# Fitting an antibody to a helix on a response regulatory domain

A helix that exposes greasy side chains beside charged ones poses an awkward chemical problem. A binder has to cover the hydrocarbon, yet any charge it buries along the way gives up favorable contact with water. The target here, a response regulatory domain-containing protein from Myxococcia, presents such a surface to an antibody Fv.

Target sequence: MLNCVLAVDDDLDILMAFKDVLELEGHRVLLARGGREALELLGQGERPDVILLDLMMPDGNGWEFRDRQLADASLASIPVVVISGQGVSAREVIALGVDDYLKKPVDVERLLGAVSRFASAREEDVPHA

Starting Fv: VH: QITLKESGPTLVKPTQTLTLTCSFSGFSMNTRGTVIGWIRQPPGKALEWLALINFKGETAHTTSLKTRLTISKDTSKNQVVLTMTNMDPVDTATYYCARDKFTYSPRKTLDSIWGQGTTVTVSS VL: ELVLTQPPSVSAAPGQKVTISCSGSSSKLEDLEVSWYQQLPGTAPKLLIYDDSNRPSGIPDRFSGSKSGTSATLGITGLQTGDEADYYCGTFDLSVNEGVFGGGTELTVL

The predicted pose of the binder on its target:
Amino acid sequence: MLNCVLAVDDDLDILMAFKDVLELEGHRVLLARGGREALELLGQGERPDVILLDLMMPDGNGWEFRDRQLADASLASIPVVVISGQGVSAREVIALGVDDYLKKPVDVERLLGAVSRFASAREEDVPHA
Amino acid sequence: QITLKESGPTLVKPTQTLTLTCSFSGFSMNTRGTVIGWIRQPPGKALEWLALINFKGETAHTTSLKTRLTISKDTSKNQVVLTMTNMDPVDTATYYCARDKFTYSPRKTLDSIWGQGTTVTVSS
Amino acid sequence: ELVLTQPPSVSAAPGQKVTISCSGSSSKLEDLEVSWYQQLPGTAPKLLIYDDSNRPSGIPDRFSGSKSGTSATLGITGLQTGDEADYYCGTFDLSVNEGVFGGGTELTVL
Repeated sequence: MLNCVLAVDDDLDILMAFKDVLELEGHRVLLARGGREALELLGQGERPDVILLDLMMPDGNGWEFRDRQLADASLASIPVVVISGQGVSAREVIALGVDDYLKKPVDVERLLGAVSRFASAREEDVPHA
Repeated sequence: QITLKESGPTLVKPTQTLTLTCSFSGFSMNTRGTVIGWIRQPPGKALEWLALINFKGETAHTTSLKTRLTISKDTSKNQVVLTMTNMDPVDTATYYCARDKFTYSPRKTLDSIWGQGTTVTVSS
Repeated sequence: ELVLTQPPSVSAAPGQKVTISCSGSSSKLEDLEVSWYQQLPGTAPKLLIYDDSNRPSGIPDRFSGSKSGTSATLGITGLQTGDEADYYCGTFDLSVNEGVFGGGTELTVL
């Protein structure tokens, strides 16, 4: 099952690690170093199957991206997995309406599991989690 | 001023469906970071989490009661409604609604406000 | 299924310190956040602590929270007779999308 994944994080080393792991599994990976760059990619017509989003980026950019995504009907249904270091709790995940979260440092098995779970949202014959 | 108030029947017969309404004012539940939940407390016993609904309308329910519970919102009336089917005497409890609100500017904070509760007795 | 276990009761004299424990039945609690609630007699619960150690506005700093591993602790210093209440720990188990409360602890101020 192959997905297009948009990873949004200001740390290039983290982005490259995600890219390496996900591409090895055959996924297409788009990278953005902030919410503005992520919005530019989406404005160019990119429609990922899942977004990996660091809400705690230094410029506050992740929160602005999330607000813009939710306000746009063409983007609002794209699943979001939050990448969390500190300060994003399980209660926050529910309150923010995101689809899952991964705690930093991100375990490879959890990353692959989270991404593959959203492959079934594309109406293939894949069991839902 | 933010307020929440639970309303509904105080006496229900076994097998009937209970409908409880959480009426609120002073906030919009369609704002990011907002969750309204239902919690009950049988007389003399511990709190029991039941269900929630977030600003997007996404819901969750306690597994043991999942087939009996429905939670919905009516934003035009500032209400959240809990429906529980097939009531039994063991469901006698005080039922609370509560609102959690996460705010991120200037700093992350959580504001949690509970209604006063409504007592529901299930008896023949 | 995650279960939170609290002592049924604790007591201490006015002015003293008390701690109330909350133990998780599963290592899941290591990755989840604990909240604490005070329920005064005949009233709705009130949030005292969220995200393990944070106080909402209006909660005095004599209430404190901490978590280590699968165990969380509520600390209350300078006990007052008005602190007599039931105290509940709680968390949200994101793996099954369920809120969870402990069984509650009755605090008596002697």

All structures and binding effects here are model predictions, and experiments might show something different. Residues are numbered sequentially along each chain. Each variant is compared with the baseline, the best design up to that point.

## Heavy-chain CDR-H1 and CDR-H3 against the helix

Problem: What does heavy-chain G33I do to CDR-H1?

Solution: Predicted affinity holds about level, so the baseline stays. Gly33 makes a backbone hydrogen bond to target Ala95, whereas isoleucine rests against target Leu96. The new packing may offset the lost bond.

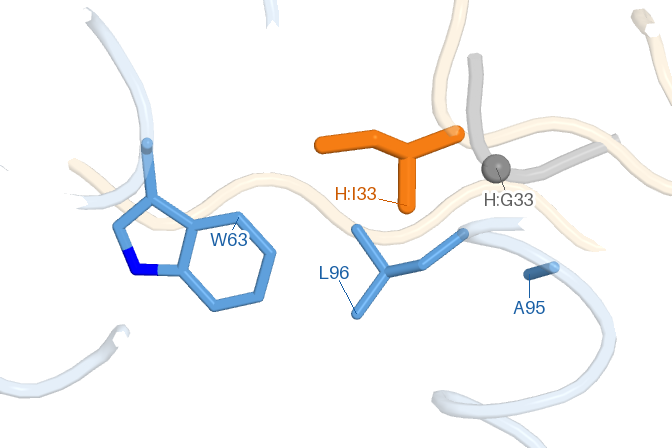
Heavy-chain G33I near target Trp63, Ala95 and Leu96, with the old residue gray, the new one orange and the target blue. The close-ups each come from a single predicted structure, whose polar contacts are dashed; the text follows the consensus of the predictions, so the two can differ.

Problem: How does heavy-chain F102L fare in CDR-H3?

Solution: It is predicted to bind about as tightly and is not kept. Phenylalanine lies across target Arg91, Glu92 and Ala95. Leucine retains the latter two contacts, while heavy-chain Leu110 takes over against Arg91.

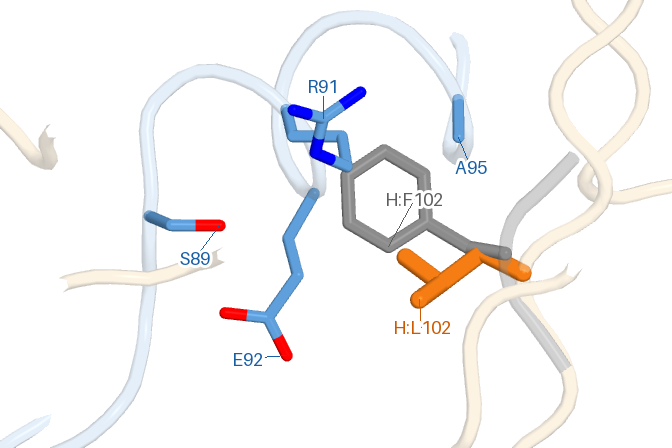
Heavy-chain F102L beside target Ser89, Arg91, Glu92 and Ala95.

Problem: What about heavy-chain F102S with light-chain N97R in CDR-L3?

Solution: Predicted binding is essentially unchanged, and so is the baseline. Serine only grazes target Glu92, while the new arginine turns a marginal contact with target Ile94 into packing. Heavy-chain Val35 loses Ile94, so gains and losses may cancel.

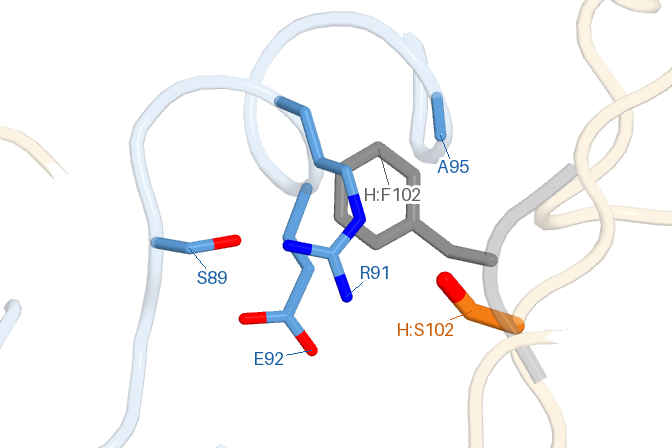
Heavy-chain F102S beside target Ser89, Arg91, Glu92 and Ala95.

Problem: What follows from a branched side chain, heavy-chain F102V?

Solution: There is no clear predicted gain or loss, and the baseline stands. Valine reaches only target Ala95, with heavy-chain Leu110 again covering target Arg91. The aromatic ring appears dispensable.

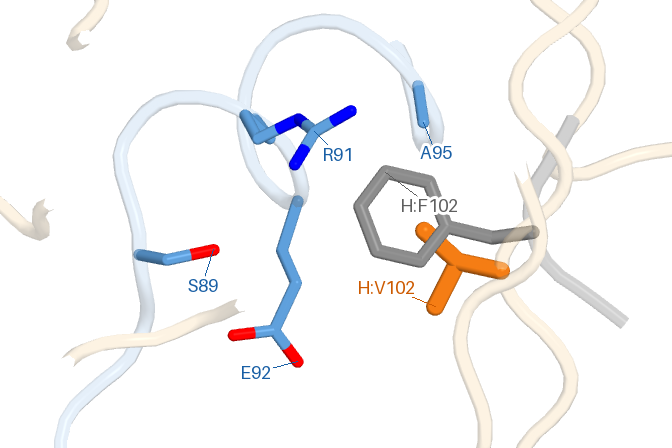
Heavy-chain F102V beside target Ser89, Arg91, Glu92 and Ala95.

## Polar groups in CDR-H2, CDR-H3 and CDR-L3

Problem: What happens with heavy-chain N54D in CDR-H2 and Y104F in CDR-H3?

Solution: The pair brings a large predicted loss and is dropped. In the baseline, Asn54 hydrogen-bonds to the backbone of target Ile94, while Tyr104 touches target Trp63, Glu92 and Leu96 and hydrogen-bonds to Glu92. Both mutations remove a hydrogen-bond donor, a plausible cause, but the variant cannot be placed reliably and neither mutation is isolated.

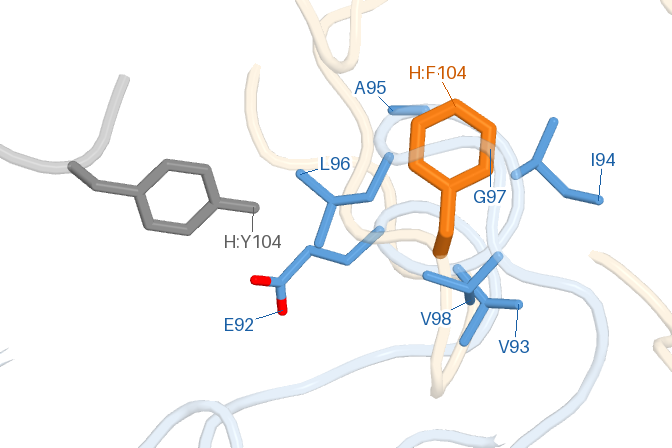
Heavy-chain Y104F, with the variant laid onto the earlier pose, near target Glu92 through Val98.

Problem: How does the Fv respond to losing two charges, through heavy-chain E58Q in CDR-H2 and K108I in CDR-H3?

Solution: Predicted affinity rises sharply, and this variant becomes the baseline. Glu58 sits near target Asp99, another negative charge. Neutral glutamine instead settles against target Gly97 and hydrogen-bonds to the backbone of Val98.

Lys108 gives up a salt bridge with target Glu92 and a hydrogen bond to the Gly87 backbone, but isoleucine still touches Glu92 and adds target Trp63. Both relieved repulsion and hydrophobic packing could contribute, in unknown shares.

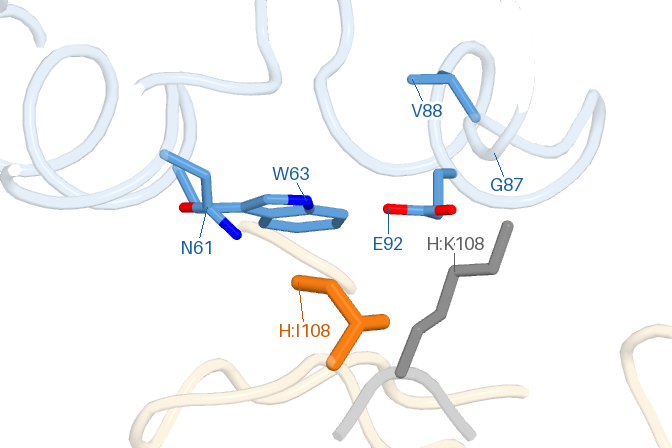
Heavy-chain K108I among target Asn61, Trp63, Gly87, Val88 and Glu92.

Problem: What does heavy-chain F102L do alongside light-chain S95D in CDR-L3?

Solution: The variant is predicted to bind more tightly, and both mutations carry forward. Leucine keeps target Arg91, Glu92 and Ala95 but loses Trp63, which phenylalanine reaches in this baseline. Ser95 has no stable contact, and aspartate only brushes target Tyr101. Light-chain Asp51 also ceases to crowd the like-charged target Glu92. The earlier neutral result for F102L points toward the aspartate, but the background differs and these contacts do not settle the cause.

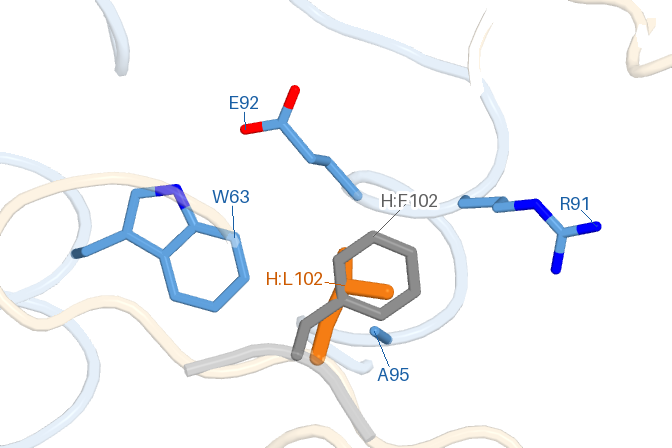
Heavy-chain F102L beside target Trp63, Arg91, Glu92 and Ala95.

## The base and middle of CDR-H3

Problem: What is the effect of heavy-chain D100T?

Solution: Predicted affinity falls steeply, so aspartate stays. Asp100 forms a salt bridge with target Arg91, whose charge threonine cannot balance. That is a likely explanation, although the variant has no dependable modelled pose.

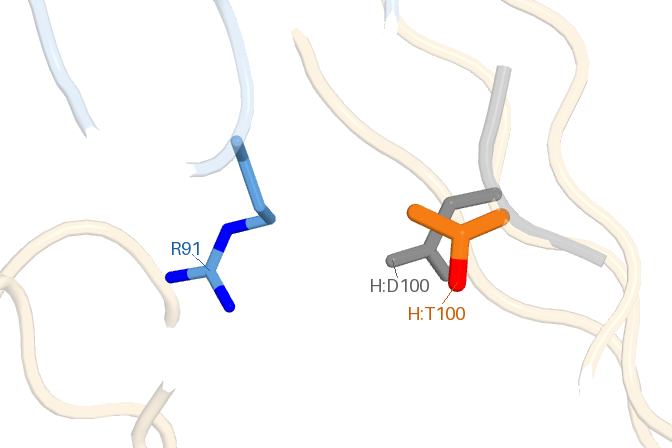
Heavy-chain D100T with target Arg91.

Problem: How do heavy-chain D100I and Y104N fare together?

Solution: They are predicted to bind far more weakly and are set aside. The salt bridge to target Arg91 disappears, as do Tyr104's contacts in this baseline: packing with target Gly60 and Trp63, and hydrogen bonds to the Asp59 and Gly60 backbones. Neither replacement holds a contact.

The Fv shifts, and light-chain Ser35 and Tyr37 lose their hydrogen bonds to Arg91. Light-chain Asp51 pairs with that arginine instead, apparently without making up the difference.

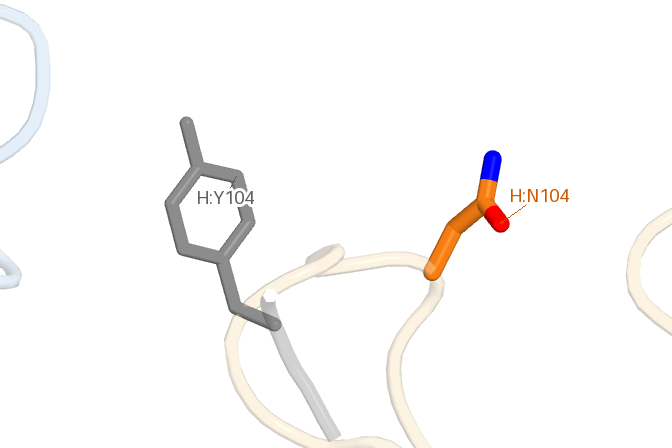
Heavy-chain Y104N, with the old binder laid onto the new pose and no target residue near enough to draw.

## CDR-H1, CDR-H2 and the end of the helix

Problem: What comes of heavy-chain L52S in CDR-H2?

Solution: A large predicted loss leaves the baseline in place. Leu52 nestles against target Ile94, hydrocarbon on hydrocarbon. Small, polar serine probably leaves that patch poorly covered, though no trustworthy pose is available to check.

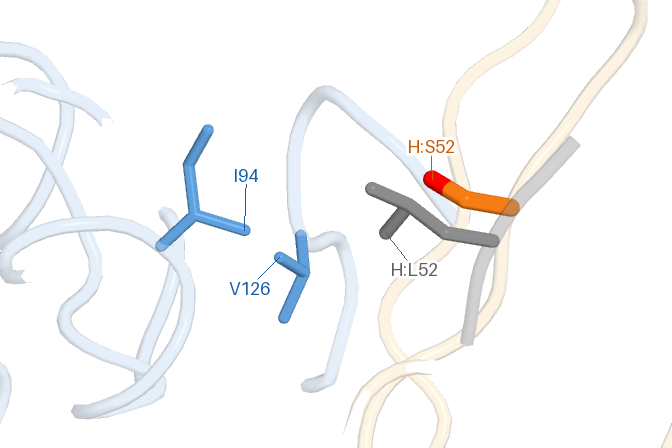
Heavy-chain L52S with target Ile94 and Val126.

Problem: What if heavy-chain R32G in CDR-H1 accompanies K56F in CDR-H2?

Solution: Predicted affinity falls a long way, and neither is kept. Arg32 spans target Trp63, Leu70 and Leu96 and forms a salt bridge with Asp67; glycine scarcely reaches Leu70. Replacing Lys56 removes a positive charge near target Arg66, and phenylalanine contacts Arg66 and Leu70 as well as Gly97.

However, the Fv moves, breaking the backbone bond from heavy-chain Gly33 to target Ala95 and taking heavy-chain Phe55 off target Leu96 and Gly97. A more flexible loop, a bulky new ring or both could be responsible.

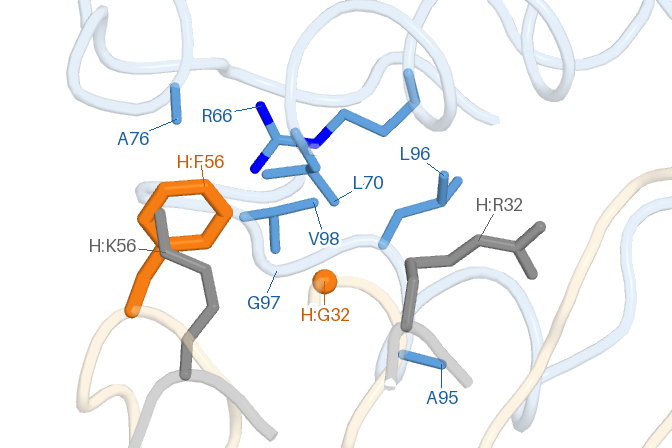
Heavy-chain R32G and K56F near target Arg66, Leu70, Ala95, Leu96 and Gly97.

Problem: How does heavy-chain Q58N behave with light-chain N97L?

Solution: The result is a predicted loss, and the baseline holds. Asparagine, one carbon shorter, loses glutamine's packing with target Gly97 and its bond to the Val98 backbone. Light-chain position 97 has no lasting contact before or after, so reduced reach is the likelier cause, though it is not tested alone.

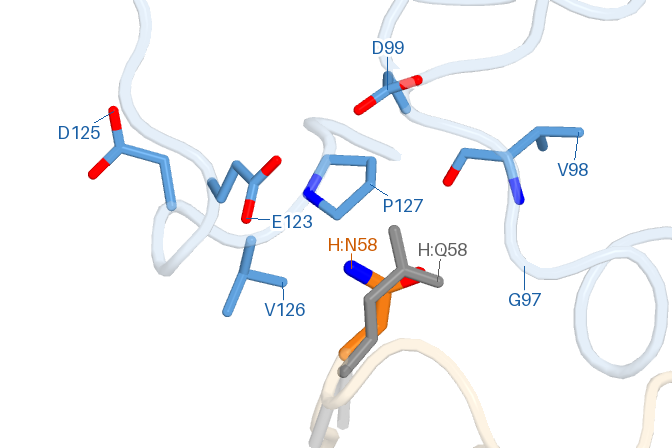
Heavy-chain Q58N near target Gly97, Val98 and Asp99.

Problem: What does heavy-chain R32M change?

Solution: It gives a predicted gain and joins the baseline. Methionine forfeits the salt bridge with target Asp67, but keeps Trp63, Leu70 and Leu96 and adds packing against Arg66 and Asp67. This suggests that the patch rewards a long, flexible side chain more than a charge.

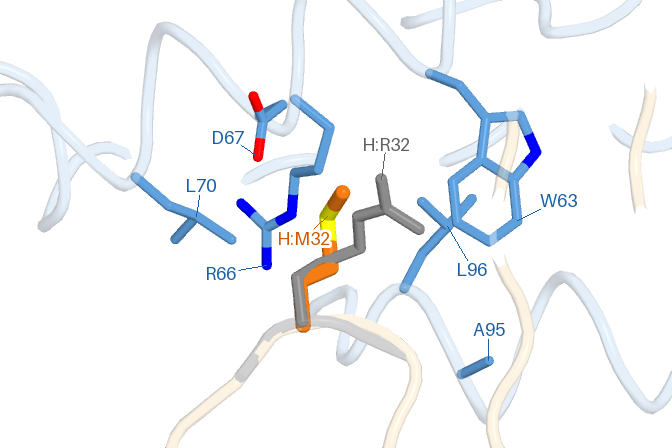
Heavy-chain R32M among target Trp63, Arg66, Asp67, Leu70 and Leu96.

## Where CDR-H3 meets CDR-L3

Problem: What results from heavy-chain D100S with light-chain F92Y?

Solution: This variant is predicted to bind more weakly and is not adopted. Tyrosine covers target Ala90 and Ile94 just as phenylalanine does. Serine loses the salt bridge to target Arg91, and light-chain Tyr37 loses its hydrogen bond there. The missing charge fits the other Asp100 variants, but an effect of the new tyrosine cannot be excluded.

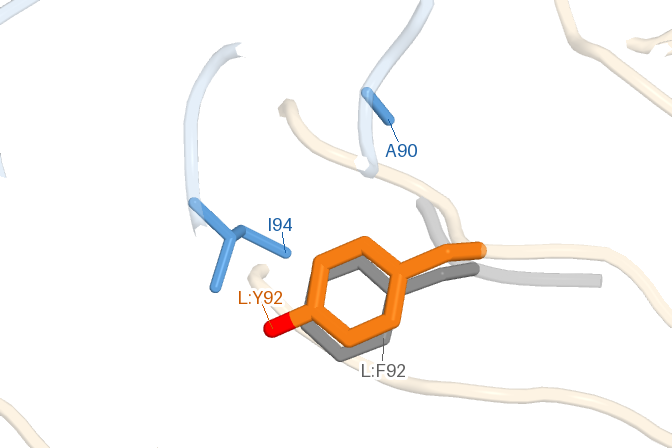
Light-chain F92Y beside target Ala90 and Ile94.

## The whole interface

The best design carries heavy-chain R32M, E58Q, F102L and K108I with light-chain S95D, and is predicted to bind far more tightly than the start. In its confidently modelled interface, light-chain Asp95 hydrogen-bonds to target Tyr101 and forms a salt bridge with target Lys103.

Final Fv: VH: QITLKESGPTLVKPTQTLTLTCSFSGFSMNTMGTVIGWIRQPPGKALEWLALINFKGQTAHTTSLKTRLTISKDTSKNQVVLTMTNMDPVDTATYYCARDKLTYSPRITLDSIWGQGTTVTVSS VL: ELVLTQPPSVSAAPGQKVTISCSGSSSKLEDLEVSWYQQLPGTAPKLLIYDDSNRPSGIPDRFSGSKSGTSATLGITGLQTGDEADYYCGTFDLDVNEGVFGGGTELTVL

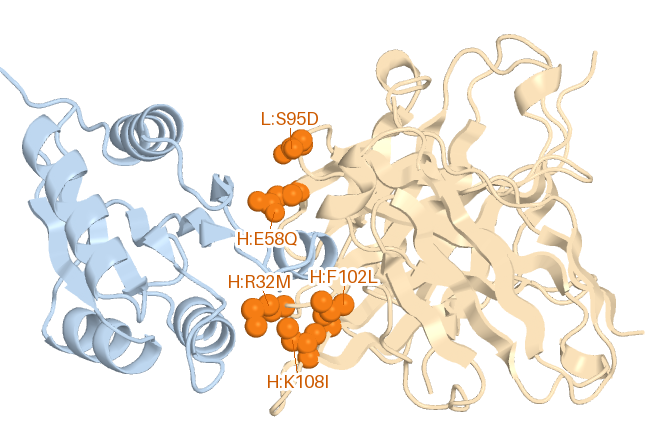
The final complex, with the target pale blue, the binder pale orange and side chains that differ from the start as orange spheres.

The predictions favor a binder that meets both demands of the helix. Target Arg91 wants a negative partner, heavy-chain Asp100, supported by hydrogen bonds from light-chain Ser35 and Tyr37. Target Ile94 wants hydrophobic cover from heavy-chain Leu52, alongside light-chain Phe92 and Leu94. Nearby, the patch around target Trp63 and Leu70 favors a long, uncharged side chain at heavy-chain position 32, while heavy-chain position 102 tolerates several sizes.

With less certainty, because the mutations come in pairs, the predictions favor a hydrogen-bond donor at heavy-chain position 54, glutamine's neutral reach at 58, tyrosine at 104 and a hydrophobe at 108, plus an acid at light-chain position 95. They argue against removing Arg91's acidic partner, replacing heavy-chain Leu52 with a small polar residue, or placing a negative charge beside target Asp99.